Reshaping a nanobody against a DUF3805 domain-containing protein

The starting design is a nanobody that sits across a helical stretch of a DUF3805 domain-containing protein from a Gammaproteobacteria bacterium. All structures and binding effects here come from computation, not measurement.

Target: MKTFESNTWSINLPDDWDEEHDDEGVTLFNPHGSGALEISAVERDEVVDDGFLEFMAAEHLEAGAEPSEVEFGDFEGLEFGYGGDDDNYWREWYLRADNLMLYITYHCPLADEGGEDDEVDAILETLTLL

Starting design: QVKLEESGGGLVQAGGSLRLSCAASGRDVSTFIMGWFRQTPGKERELVAAISGLGLYTHYADSVKGRFTISRDNAKSTVYLQMNSLKPEDTAVYYCAAWQLRPFLLYWGPGTQVTVSS

Predicted starting complex, target first:
Amino acid sequence: MKTFESNTWSINLPDDWDEEHDDEGVTLFNPHGSGALEISAVERDEVVDDGFLEFMAAEHLEAGAEPSEVEFGDFEGLEFGYGGDDDNYWREWYLRADNLMLYITYHCPLADEGGEDDEVDAILETLTLL
Amino acid sequence: QVKLEESGGGLVQAGGSLRLSCAASGRDVSTFIMGWFRQTPGKERELVAAISGLGLYTHYADSVKGRFTISRDNAKSTVYLQMNSLKPEDTAVYYCAAWQLRPFLLYWGPGTQVTVSS
């Protein structure tokens, strides 16, 4: 296990996972795996409440999607899963801790759906508010 | 590209009301989140109010809840901010914004001054 740290949050990765980052966020992936995990952060001046999470997820909610309520490490929020028009399997998360919201996506080829889910969940369980 | 043009700003006495409008052009913004930010000199822009693409979800800063109402008319590509019970602390430049998360896109208007005199 190794640690990726931003200014406001951290996550632990298996040693065979890599990261690529830019001004907007970070992409985490196993080069021999099937998908990629992308994380970006929104820092507010106020505590992130349920209304803000639902507002940020409104596109999915307005389309009639039903989220799962989830907890991962220091964070909690909403998860959506779906098969996209791009032949990818998608999982999306809108997670909060204090005044921080994390927008997280995972995608892989639809044929590989579920193959990395347990490992992705285990990685997300290590999310830490700094 | 999206172009945003605000209108409705000006000078008003405390306790008064103003209605801001923001017209979008250039592309269809009916799926974008739209909203209003405000900025006073020496401070960063703060979110005032925002509304989802279909208008079913709204969000307000605590300082304006109960006084301000955001709405949108997608047929006119326009978002509105009704500002009631205005206070001197509401004095700021108000910016219209339109954004989406995937792919990330963010557009700003040039801003309109709102001045609330005591």

Numbering is sequential along each chain, with no antibody scheme. The binder's I33 (CDR1), A50 and Y57 (CDR2), and W99 (CDR3) rest against target F55. Binder S52 and the backbone of residues 54 to 56 hydrogen-bond to target E62, while binder R102 (CDR3) forms a salt bridge with target E92. Each step swaps binder residues in the incumbent, the best design so far.

Step 1. Which way do I33Y, Q100R and R102M shift affinity? Prediction: upward, and this variant becomes the incumbent. Where isoleucine touched only target F55, Y33 packs against target F55, A58 and E59 and hydrogen-bonds to the backbone of F55, M56 and A58. In CDR3, R100 forms a salt bridge with target E59, where glutamine had no lasting contact. M102 stays against target W90 but gives up arginine's bonds to Y82 and E92. The gains apparently outweigh that loss.

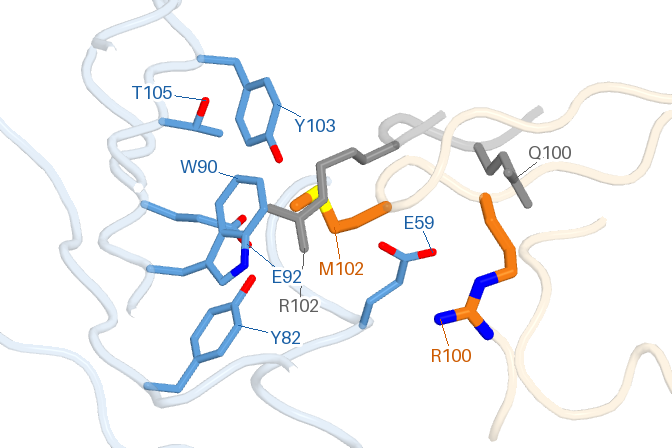
R102M and Q100R near target E59, W90 and E92, with old side chains gray, new ones orange and target residues blue. In every panel, a dashed line is a polar contact in that particular model; only those that persist from model to model count as bonds in the text.

Step 2. Which binds more strongly, the incumbent or a variant with L101Y and M102K? Prediction: the variant, so both swaps carry forward. In CDR3, Y101 keeps leucine's backbone hydrogen bond to target E59 and adds packing against it. K102 trades methionine's contact with target W90 for a salt bridge to E92 and a backbone bond to E59. Binder R100 loses its salt bridge, but a positive charge at 102 plausibly suits this acidic patch.

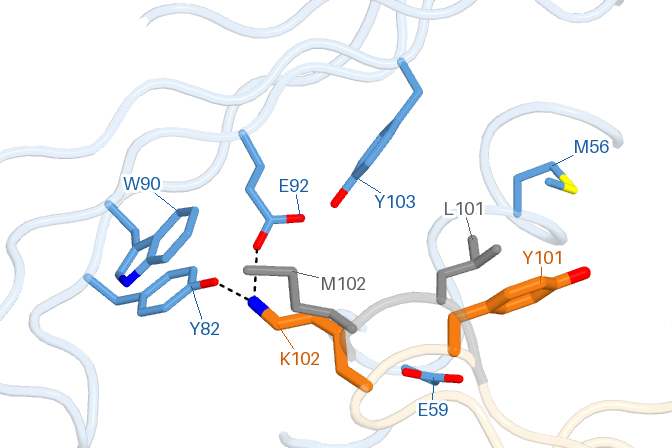
M102K and L101Y near target E59, W90 and E92.

Step 3. Do S52N and L56F hurt binding? Prediction: yes, severely, and the incumbent stays. Both original CDR2 residues hold target E62, and the variant has no reliable docked position. Larger side chains may crowd this loop, though neither swap can be blamed alone.

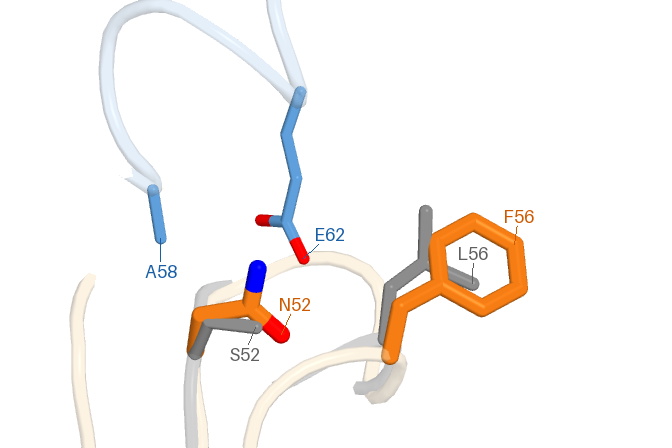
S52N and L56F laid onto the earlier design's pose, near target A58 and E62.

Step 4. True or false: Y57F, R100F and Y101G would favor binding. Prediction: false; they weaken it and are dropped. Binder F57 keeps tyrosine's packing on target E54, F55, A58, L61 and E62, and F100 packs on target E59, which arginine only grazed. However, G101 has no side chain to lay against E59, and binder K102 loses its backbone bond there. A more flexible CDR3 may be the cost.

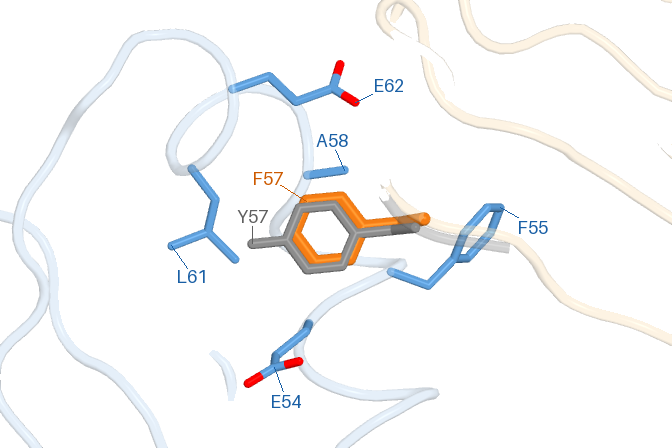
Y57F among target E54, F55, A58, L61 and E62.

Step 5. Would you expect S52N and G53S to help engage the target? Prediction: no, they should hinder it greatly, and neither is kept. Binder S52 and the G53 backbone both bond to target E62 in the incumbent, but the variant cannot be placed with confidence. S52N, shared with step 3, is the likelier suspect.

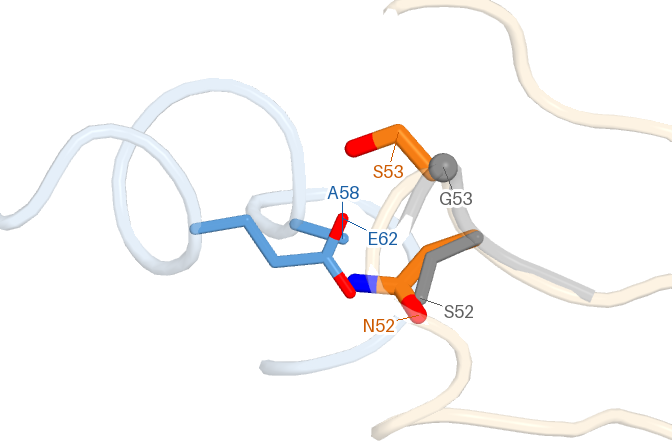
S52N and G53S laid onto the earlier design's pose, near target A58 and E62.

Step 6. Which way do S52V and R100L move affinity? Prediction: sharply downward, so the incumbent holds. No trustworthy complex emerges. Since binder R100 hardly meets target E59, the more plausible cause is valine, which lacks the hydroxyl that serine offers target E62.

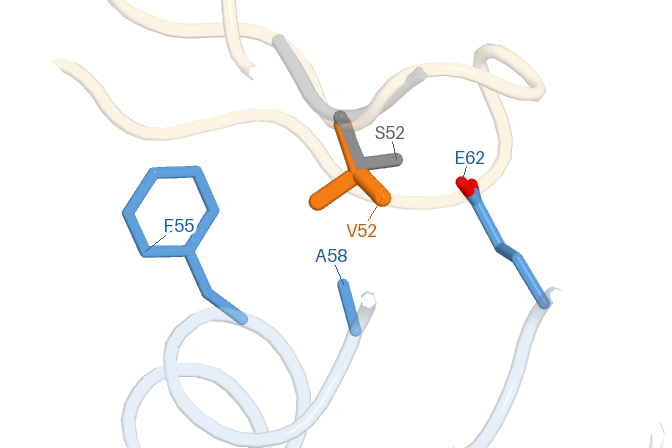
S52V laid onto the earlier design's pose, near target F55, A58 and E62.

Step 7. Rank Y33L, L56I and Y101I against the incumbent. Prediction: the incumbent binds more strongly and remains. Binder I56 preserves the contacts with target E62, but L33 touches only target F55, without tyrosine's hydrogen bonds. Binder I101 leaves target E59 for Y103, and K102 loses both its bonds. New contacts from binder D62 to target E46, and binder W99 to target F55, evidently fail to compensate.

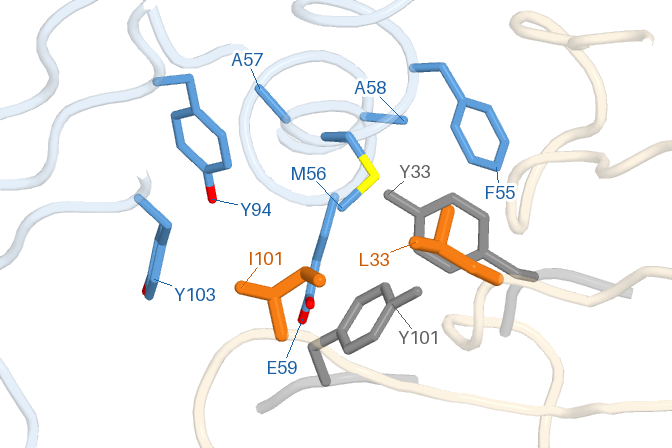
Y33L and Y101I near target F55, E59 and Y103.

Step 8. Do Y33M, S52L and G53N hurt binding? Prediction: yes, heavily, and all are discarded. The variant's placement is uncertain. It removes two hydroxyls at once, those of the residues bonding to the target's helix backbone and to its E62, which could explain the drop.

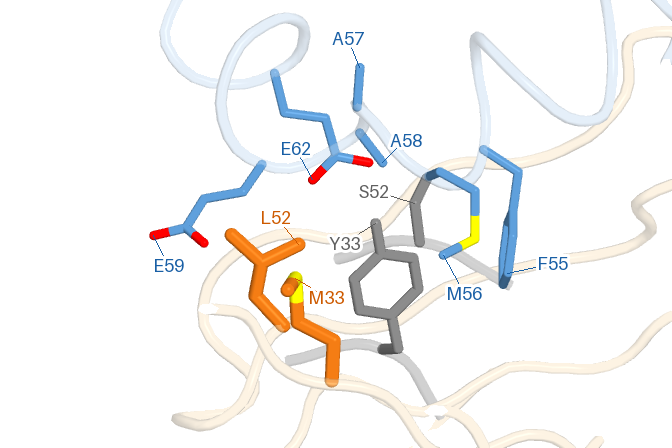
Y33M and S52L near target F55, A58 and E62.

Step 9. True or false: Y33F, L54Y and Y101K would favor binding. Prediction: false; they disfavor it, leaving the incumbent in place. Binder F33 packs as tyrosine did but makes no hydrogen bonds, while Y54 repeats leucine's contacts with target E62. Binder K101 gains a salt bridge to target E59 and contacts with M56, Y94 and Y103. K102 picks up target W90 but loses its bond to E59. The missing hydroxyl at 33 may outweigh the additions.

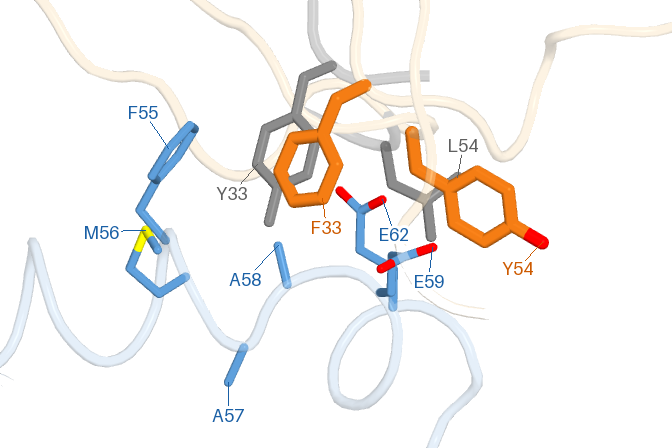
Y33F and L54Y near target F55, A58, E59 and E62.

Step 10. Should S52E and L56P help the binder engage? Prediction: no, they should be a major hindrance, and both are set aside. No dependable binding position appears. Glutamate would bring a like charge beside target E62, and proline lacks the backbone NH that a carboxylate could bond to.

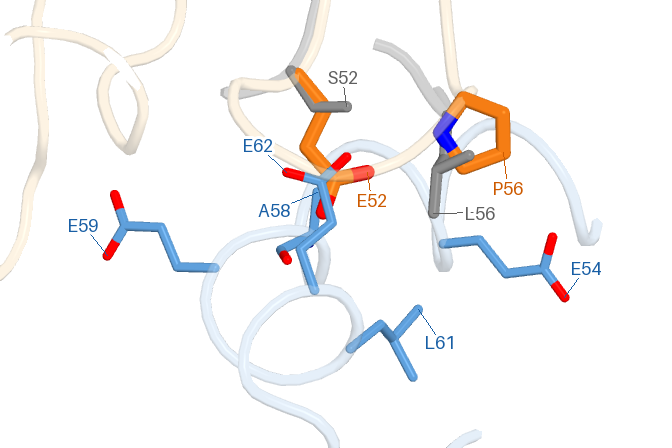
S52E and L56P laid onto the earlier design's pose, near target A58 and E62.

Step 11. In which direction do Y33T, G53L and R100Q shift affinity? Prediction: steeply downward; the incumbent stands. Binder L53 keeps the backbone bond to target E62, but T33 only brushes target F55 and Q100 makes no stable contact. Binder Y101 and K102 also let go of target E59. Threonine seems too short to replace tyrosine despite its hydroxyl.

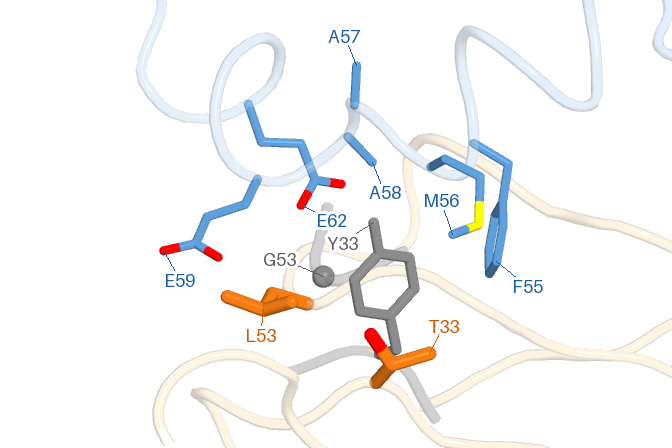
Y33T and G53L near target F55, E59 and E62.

Step 12. Which binds more strongly, the incumbent or a variant with Y33H, G55A and K102N? Prediction: the incumbent, by a wide margin, so it stays. Binder H33 retains packing and a backbone bond only at target F55. Binder A55 loses glycine's bond to target E62, and uncharged N102 abandons target E59 and E92 for Y103. Binder R100 regains its salt bridge and W99 meets target F55, but these seem small returns for three weakened anchors.

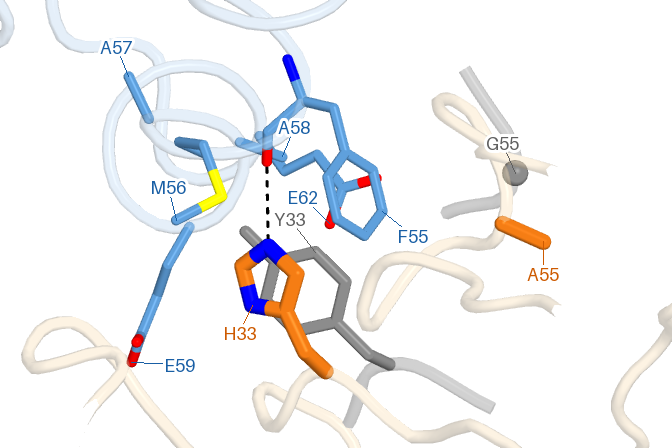
Y33H and G55A near target F55, A58 and E62.

Step 13. Do A50W, Y57W and T58D hurt binding? Prediction: yes, greatly, and none is retained. The variant finds no convincing fit. Binder A50 and Y57 already lie against target F55, which T58 skims, so two tryptophans may overfill that space.

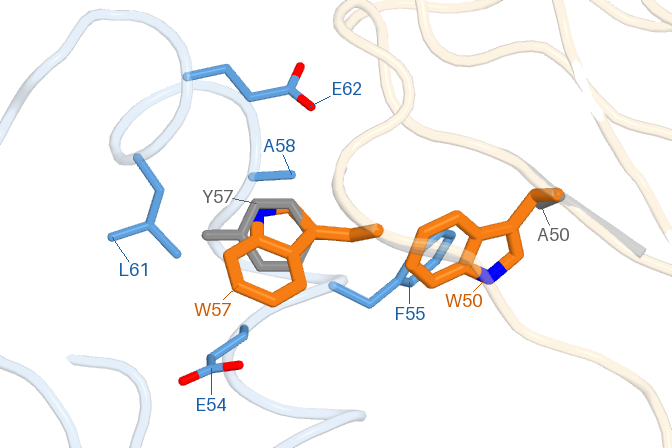
Y57W and A50W laid onto the earlier design's pose, near target F55, A58 and L61.

Step 14. True or false: Y33W and L56I would favor binding. Prediction: false; they strongly disfavor it and are dropped. The complex is too uncertain to read. Because binder I56 kept its contacts with target E62 in step 7, suspicion falls on tryptophan, which may be too broad for tyrosine's place against the helix.

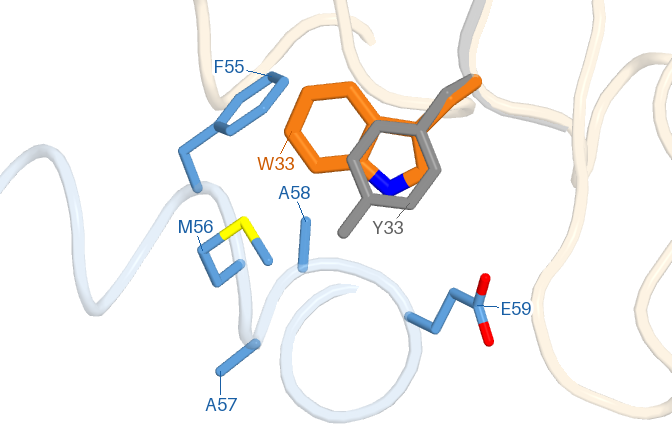
Y33W laid onto the earlier design's pose, near target F55, A58 and E59.

Step 15. Would you expect S52T and Y101F to help? Prediction: no, they should hinder engagement, and the incumbent stays. Binder F101 matches tyrosine's contacts with target E59. T52 keeps the hydrogen bond to target E62 and adds packing on F55 and A58. Yet binder Y33 loses its bond to target A58, and binder G55 its bond to E62, so the extra methyl may nudge neighbors out of line.

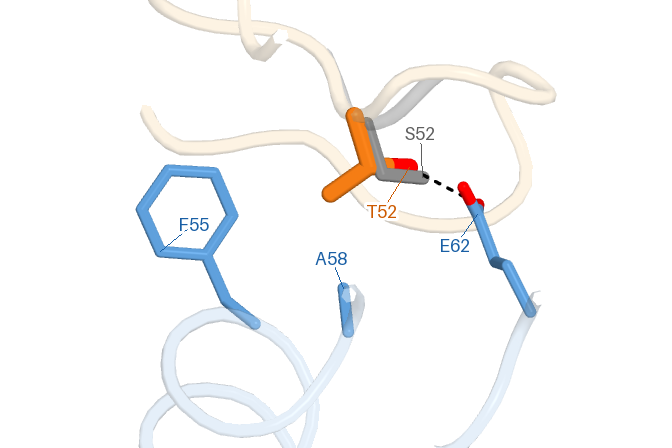
S52T near target F55, A58 and E62.

The best design overall comes from step 2. It carries I33Y, Q100R, L101Y and R102K, and is predicted to bind far better than the start, with a confidently modelled interface.

Final design: QVKLEESGGGLVQAGGSLRLSCAASGRDVSTFYMGWFRQTPGKERELVAAISGLGLYTHYADSVKGRFTISRDNAKSTVYLQMNSLKPEDTAVYYCAAWRYKPFLLYWGPGTQVTVSS

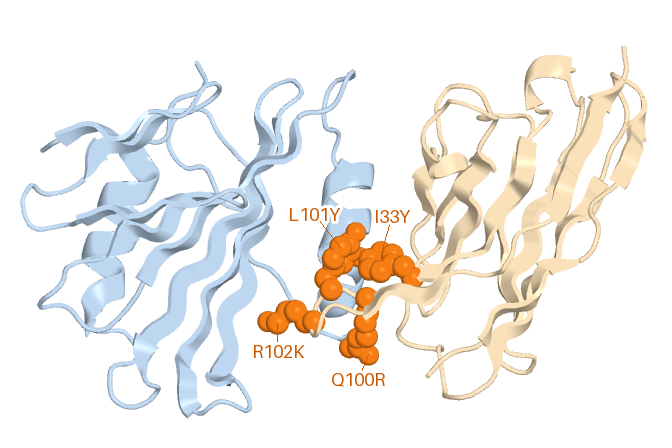
The whole final complex, with the target pale blue, the binder pale orange and side chains that differ from the start as orange spheres.

What does this target want? The predictions favor tyrosine at binder position 33, its ring against target F55, A58 and E59 and its hydroxyl available to the helix backbone. They favor serine at 52 and a glycine-containing 53 to 56 loop whose backbone cradles target E62, with small A50 and aromatic Y57 beside target F55. In CDR3, they favor tyrosine at 101 against target E59 and lysine at 102 opposite target E92. They argue against replacing binder Y33 or S52, crowding CDR2, or adding acid near target E62. Since every step combines swaps, these single-position preferences remain inferences.